# Nanobody side chains at the surface of ribosomal protein bS6

The target is the bacterial small ribosomal subunit protein bS6.

Target sequence: MVQVRIWYLIIMQNYELMLLLNPNTMDEVDQFLDDLKKIIQENKGDLVDTKLLGKRQLAYPINNMNYANYVHLDVKIEPETLPILEEKFRYDQNVFRHLTVKLGV

Starting nanobody, numbered sequentially along the chain: EVQLVESGGGLVQPGGSLTLSCAASGFTVSRNLMAWYRQAPGKKRELVAGIFRAGIALYMDSVKGRFTISRDNAKNSVYLQMNSLRAEDTAVYYCAAIRSLNSGGGNYWGQGTLVTVSS

The predicted pose of the binder on its target:
Amino acid sequence: MVQVRIWYLIIMQNYELMLLLNPNTMDEVDQFLDDLKKIIQENKGDLVDTKLLGKRQLAYPINNMNYANYVHLDVKIEPETLPILEEKFRYDQNVFRHLTVKLGV
Amino acid sequence: EVQLVESGGGLVQPGGSLTLSCAASGFTVSRNLMAWYRQAPGKKRELVAGIFRAGIALYMDSVKGRFTISRDNAKNSVYLQMNSLRAEDTAVYYCAAIRSLNSGGGNYWGQGTLVTVSS
């Protein structure tokens, strides 16, 4: 019981994130990912993996852009870190949309 | 050896339906981000739908409500149910396993299956 309570209080959770990013140059994506990794590490988490799904045409323009880069991320973070990341995404002009999915165990 | 084999393409009238199948070998579909892409003549290959490892689906806006991606872990297969087909859906459809940015090889792709929507 004590170990379970301690484990639950400090347990890292695994999430899948899908981000729709501004279709600008690959350098901006690299810098964005570096910045995100630093935020995650500062909050004792890990950016486990990144997958690029490619550019995709949008049905409706976002910020006058007809395309977005789809990026999938695996993160291992404390649940309290998720609001911090989602706030970053909400106010980052280069993040058009995001979807967060919690992985089991 | 990793293989993805698509099937189920064909000629269909507008408003019709098709089910595409993707049989995977050499890896486990449920442990990978799996996706369907399509390439229409003279156009770039584009994402159509994806399925997260957690089982949640993602769709491009133009197919949302008409297409359904699904996964059968026992058969190690991914499916794309396509309903209310339109001429603009005509393309070669590819199944893909999306690999890590850190991998050296790029994504795994099938050979593709042709879907033609024509009256």

All structures and outcomes here are computed predictions, and none has been tested in an experiment.

## CDR3, CDR1 and the strand around target K51

Binder I98, in CDR3, rests against target K51 and L53. Is the I98->V design a stronger or weaker binder than its parent, the starting nanobody?

Result: Predicted weaker. The design has no reliable placement on the target. Valine is one carbon shorter and may leave this nonpolar contact underfilled.

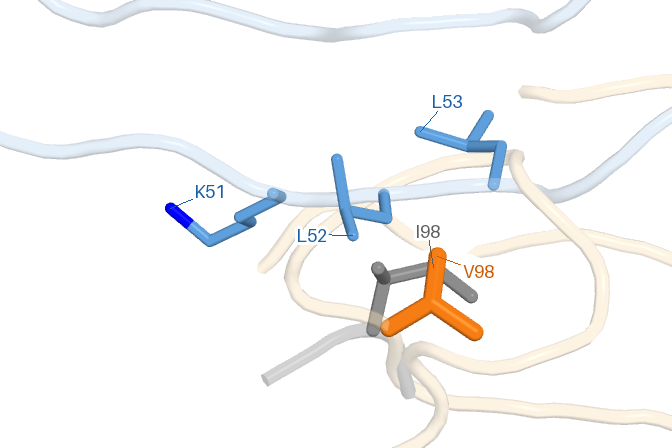
I98->V on the parent's pose, with the old side chain gray, the new one orange and target K51, L52 and L53 blue. Throughout, dashed lines are the polar contacts of just the one model drawn; the description keeps to bonds found in a majority of the models.

Near I98, binder S100 hydrogen-bonds to target D49. What's the binding outcome of I98->Y/S100->Y?

Result: A predicted reduction. No dependable complex emerges. Two large rings may crowd the strand, though neither can be blamed individually.

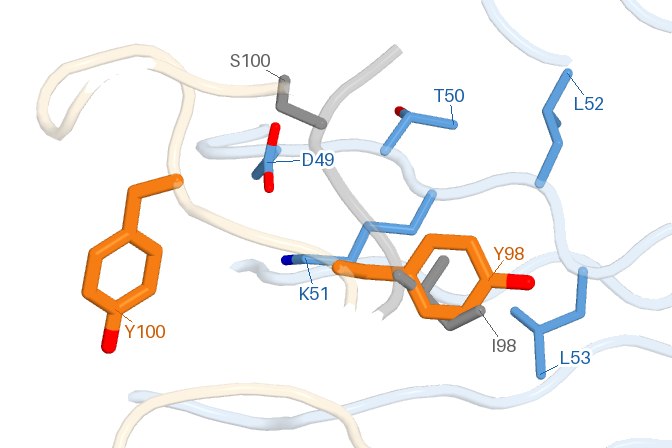
I98->Y/S100->Y on the parent's pose, beside target D49 through L53.

Binder L33, in CDR1, touches target K51, L53 and H72. Would L33->S be preferred over the parent?

Result: No, the parent is predicted to bind better. The new contacts are uncertain, but small, polar serine probably cannot cover the patch that leucine does.

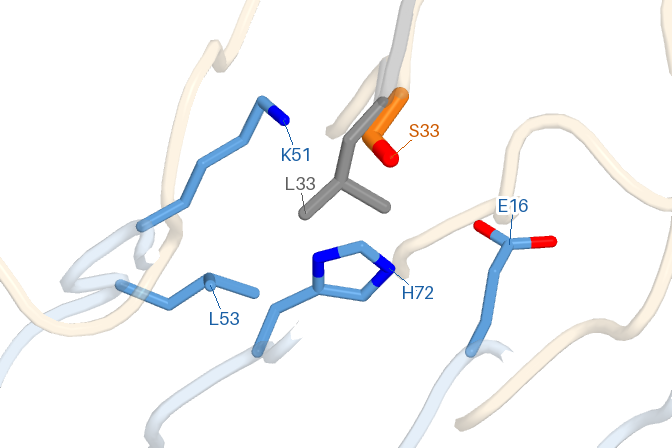
L33->S on the parent's pose, near target K51, L53 and H72.

## CDR2 and CDR3 across the target's sheet

Binder A54 makes a backbone hydrogen bond to target E16 and touches L103, while binder S100 bonds to target D49. Is A54->G/S100->K stronger or weaker than the parent?

Result: Weaker in the prediction, with no clear docking position. Glycine may loosen CDR2, or lysine may fit poorly despite the nearby acid.

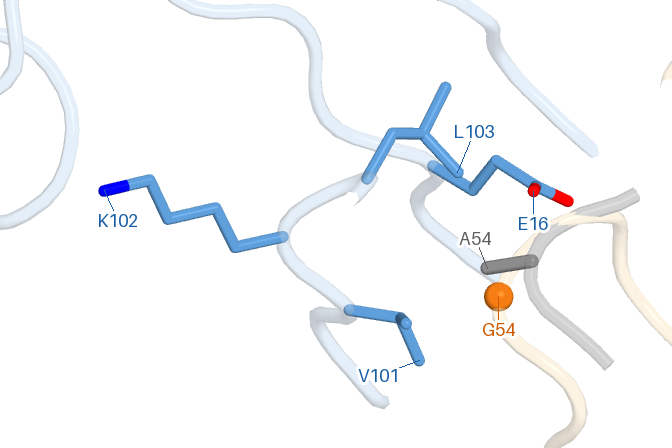
A54->G beside target E16 and L103.

Binder F52 lies against target E16, M18, H72, L99 and V101, and binder I98 against target K51 and L53. What comes of F52->Y/I98->L?

Result: A reduction in predicted binding. The bound arrangement is unresolved, and either the added hydroxyl or the altered branching could be responsible.

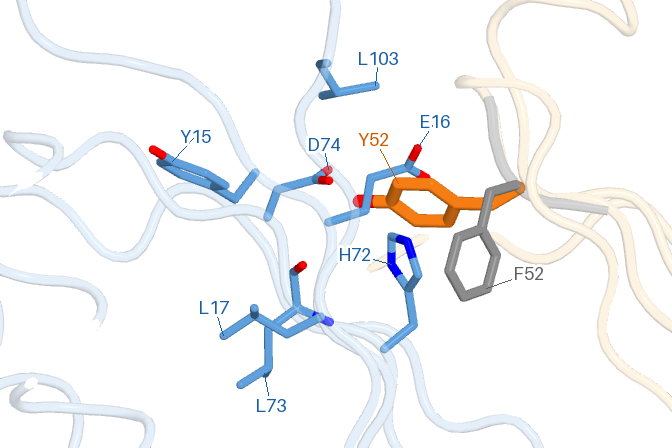
F52->Y on the parent's pose, near target E16, H72 and D74.

Would A54->N, replacing the binder's methyl group beside target E16 and L103, be preferred over the parent?

Result: No, the prediction favors the parent. The design cannot be placed with confidence. Asparagine's larger, polar side chain may disturb the backbone's close approach to target E16.

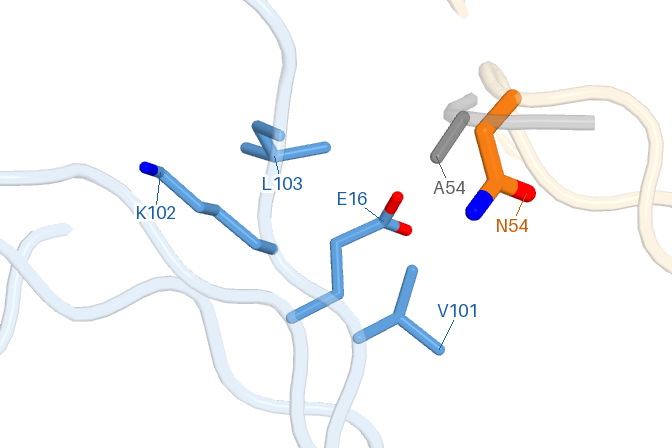
A54->N beside target E16 and L103.

Binder F52 covers the patch around target M18, and binder S100 bonds to target D49. Is F52->H/S100->N a stronger or weaker binder?

Result: Predicted weaker, without a trustworthy set of contacts. Histidine offers less nonpolar surface than phenylalanine, although asparagine may also contribute.

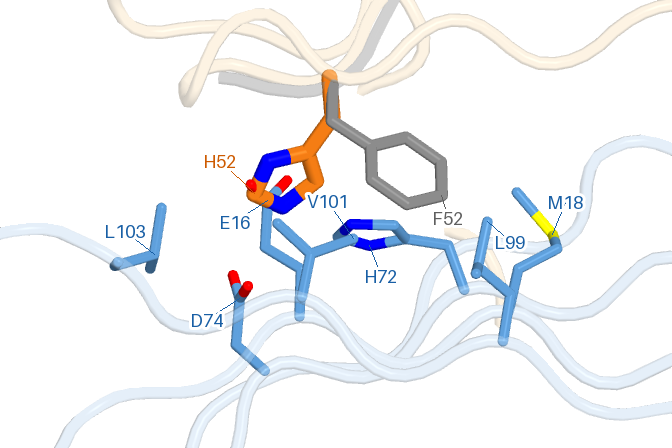
F52->H on the parent's pose, near target M18, H72 and V101.

Binder L58 touches target M18 and Y70, while binder I98 touches target K51 and L53. What's the binding outcome of L58->F/I98->L?

Result: A predicted improvement, and this design becomes the parent. F58 keeps target M18 and exchanges Y70 for L53, while L98 retains only target L53. Binder R53 also settles against target E16. The new ring may bridge the two hydrophobic residues well, but this pair alone cannot assign credit.

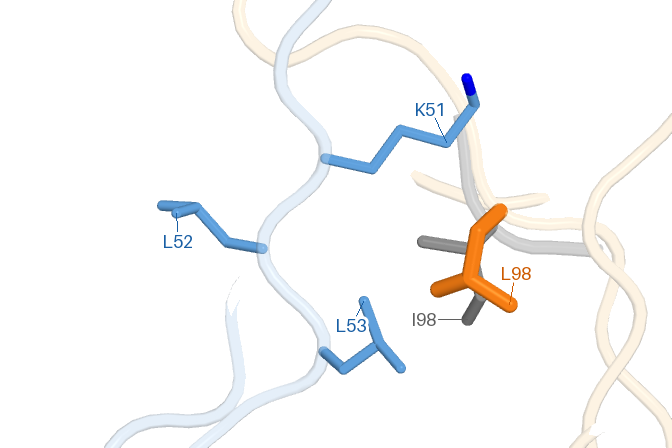
I98->L beside target K51, L52 and L53.

Binder L98 now touches just target L53. Would changing it back, L98->I, be preferred?

Result: Yes, it is predicted to bind better and becomes the parent. Isoleucine regains target K51, suggesting that its branching suits this strand. Only L58->F now separates the parent from the start, so that change accounts for the net gain.

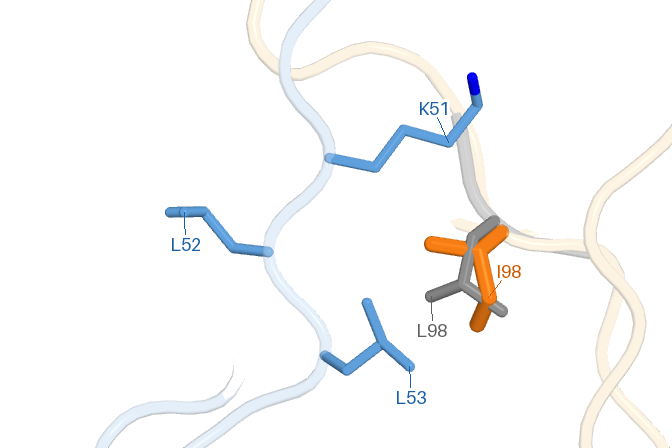
L98->I beside target K51, L52 and L53.

Binder R53 forms salt bridges with target E16 and D74, makes a backbone hydrogen bond to E16 and touches L103. Is R53->S stronger or weaker than the parent?

Result: Far weaker, by prediction. No convincing complex forms. Serine has neither arginine's reach nor its charge, which probably leaves the target's acids without a partner.

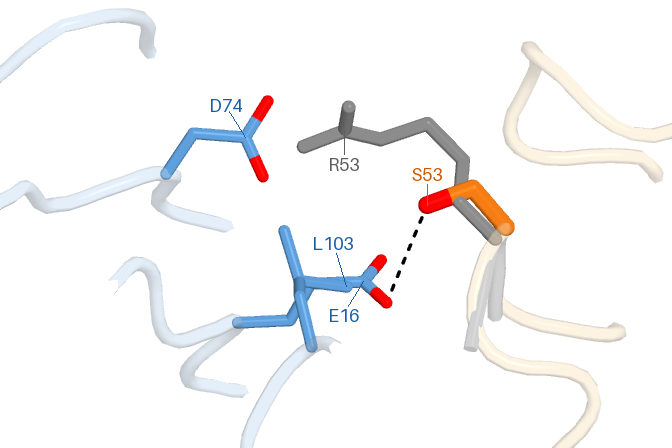
R53->S with target E16, D74 and L103.

Binder F52 still sits among target E16, M18, H72, L99 and V101. What does F52->Y do on its own?

Result: A large predicted reduction, with the binder's position left uncertain. The only addition is a hydroxyl, suggesting that this site has little room or tolerance for a polar group.

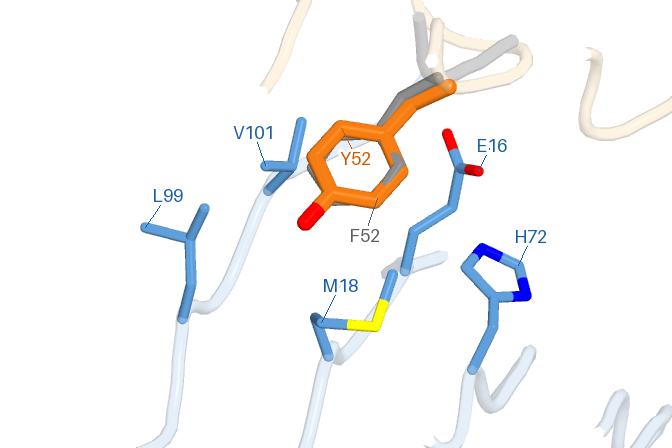
F52->Y among target E16, M18, H72, L99 and V101.

Would I98->Q, at the binder's contact with target K51 and L53, be preferred over the parent?

Result: No, the parent is expected to bind far better. Glutamine still touches both residues, but its amide is probably a poor substitute for hydrocarbon. Farther away, target R56 loses its salt bridge with binder E46 and its backbone hydrogen bond with binder L47, though it also escapes the like charge of binder R38.

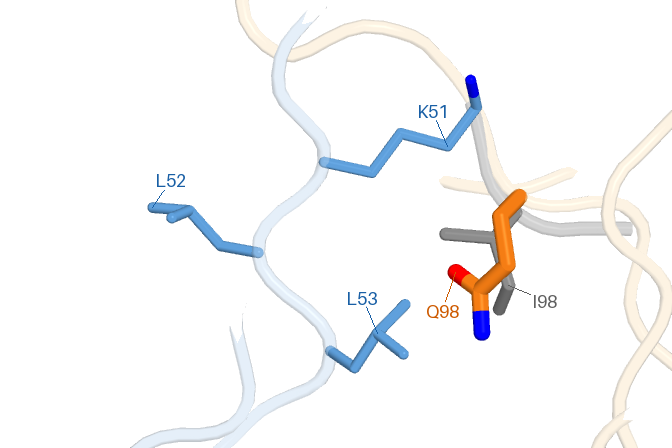
I98->Q beside target K51, L52 and L53.

Is F52->H alone, at the binder's contact with target M18 and its neighbors, stronger or weaker than the parent?

Result: Predicted far weaker, with no settled binding geometry. Together with tyrosine, histidine suggests that an aromatic ring is insufficient here unless it has phenylalanine's size and nonpolar character.

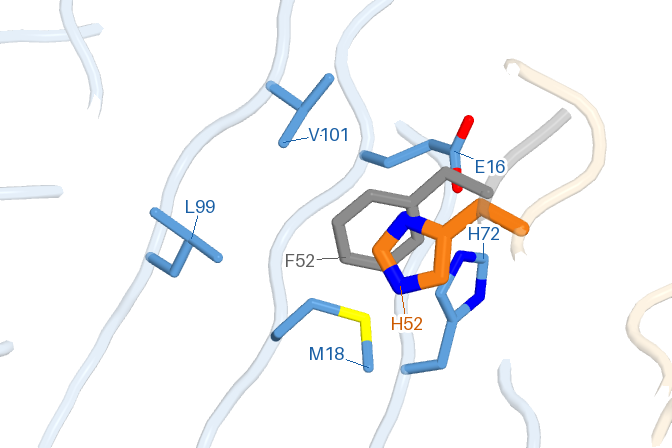
F52->H among target E16, M18, H72, L99 and V101.

Binder S100 hydrogen-bonds to target D49. What's the binding outcome of S100->P?

Result: A predicted improvement, carried forward as the new parent. Proline gives up the hydrogen bond and lies against target D49 and K51. That packing, perhaps helped by a stiffer loop, seems to outweigh the lost bond.

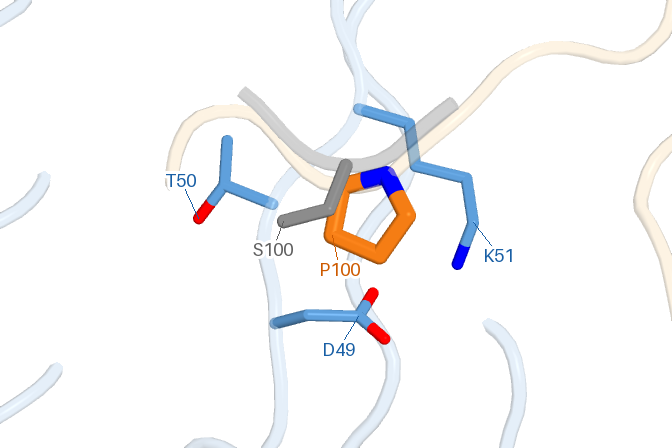
S100->P beside target D49, T50 and K51.

## The loops facing target E16, L103 and L52

Binder R53 contacts target E16 and L103 and pairs with D74, while binder I56 touches target V101. Would R53->F/I56->L be preferred?

Result: No, the parent is predicted to bind far better. The new interface cannot be defined reliably. Losing arginine's charge would fit the serine result, though the leucine's effect is not isolated.

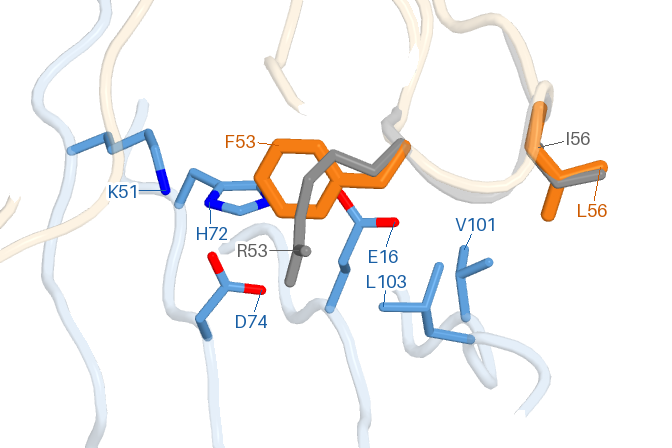
R53->F/I56->L on the parent's pose, near target E16, D74, V101 and L103.

Binder R99 only grazes target T50 and K51, and binder N107 has no consistent contact. Is R99->Y/N107->Q stronger or weaker than the parent?

Result: Far weaker in the prediction. Y99 remains marginal, and Q107 gains a hydrogen bond to the backbone of target L52. These contacts do not explain the drop.

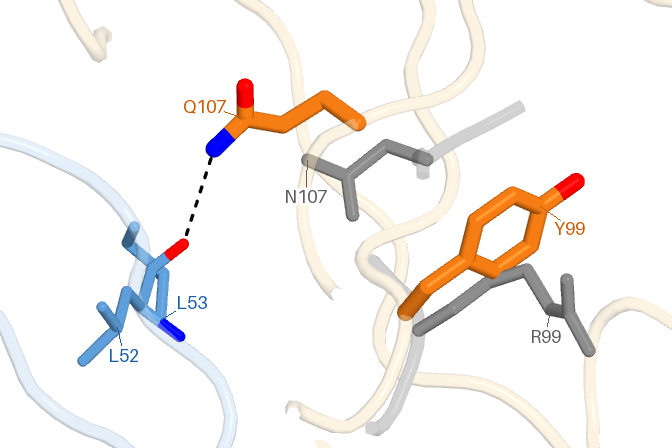
R99->Y/N107->Q with target L52 and L53.

Binder F52 covers the patch around target M18, and in this parent binder I98 touches only target K51. What comes of F52->R/I98->L?

Result: A large reduction in predicted binding, with no credible docking. A charge on this largely hydrophobic patch is probably costly, and leucine has already fared worse than isoleucine at 98.

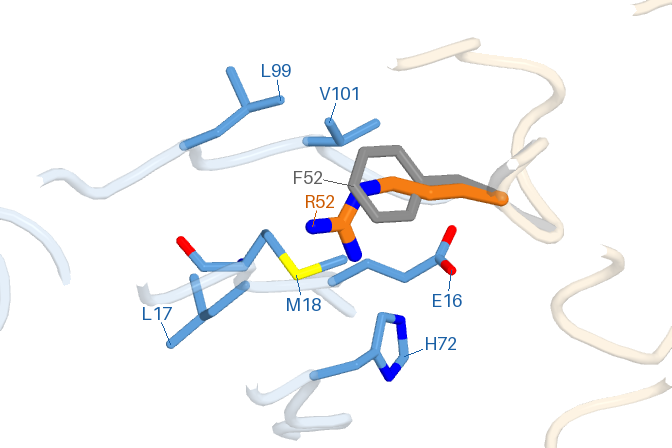
F52->R on the parent's pose, near target E16, M18, L99 and V101.

Binder A54 keeps its backbone bond to target E16 and its contact with L103. Would A54->R be preferred over the parent?

Result: No, the prediction strongly favors the parent. Arginine's contacts are unresolved, but its bulk may outweigh any attraction to target E16.

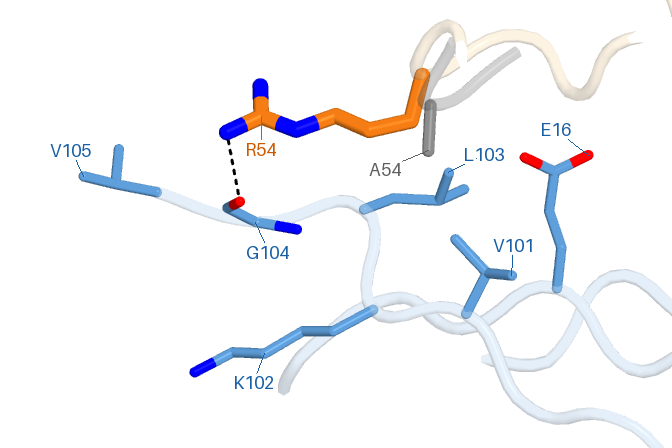
A54->R near target E16 and V101 through V105.

Is A54->Y, at the same binder position beside target E16 and L103, stronger or weaker than the parent?

Result: Predicted far weaker, again without a reliable placement. As with asparagine and arginine, the likely problem is limited room.

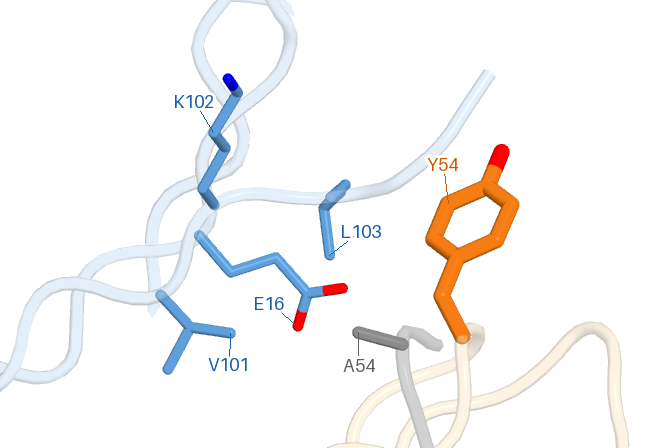
A54->Y beside target E16 and L103.

## The whole interface

The best design carries L58->F/S100->P. It is predicted to bind far better than the start, with moderate confidence in the modelled interface.

Its sequence: EVQLVESGGGLVQPGGSLTLSCAASGFTVSRNLMAWYRQAPGKKRELVAGIFRAGIAFYMDSVKGRFTISRDNAKNSVYLQMNSLRAEDTAVYYCAAIRPLNSGGGNYWGQGTLVTVSS

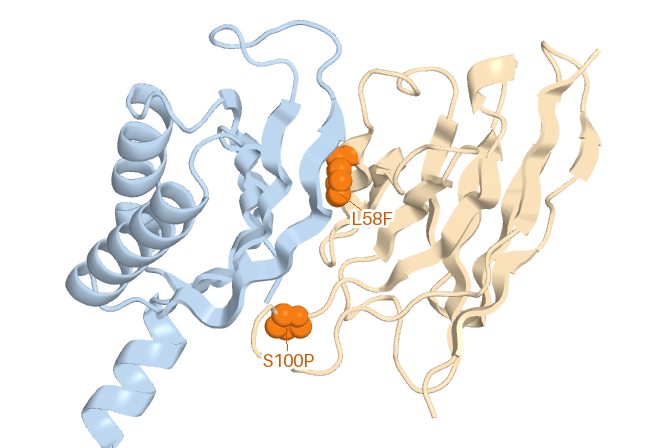
The final complex, with the target pale blue, the binder pale orange and the side chains from L58->F/S100->P as orange spheres.

The predictions favor closely fitted nonpolar side chains on the sheet of bS6. Binder F52 covers the patch around target M18, and binder F58 spans target M18 and L53. Binder L33, I98 and P100 gather around target K51, with isoleucine preferred at 98 over valine, leucine and glutamine.

Beside target E16 and D74, they favor arginine at binder position 53 and a small alanine at 54. The model also shows binder Y37 and L101 hydrogen-bonding to the target's backbone and binder E46 pairing with target R56, although no design varies those positions.

The changes they disfavor are polar replacements at binder positions 33, 52 and 98, loss of the arginine at 53, and added bulk at 54. Even lightly engaged positions deserve caution, as changing 99 and 107 together sharply lowers predicted binding.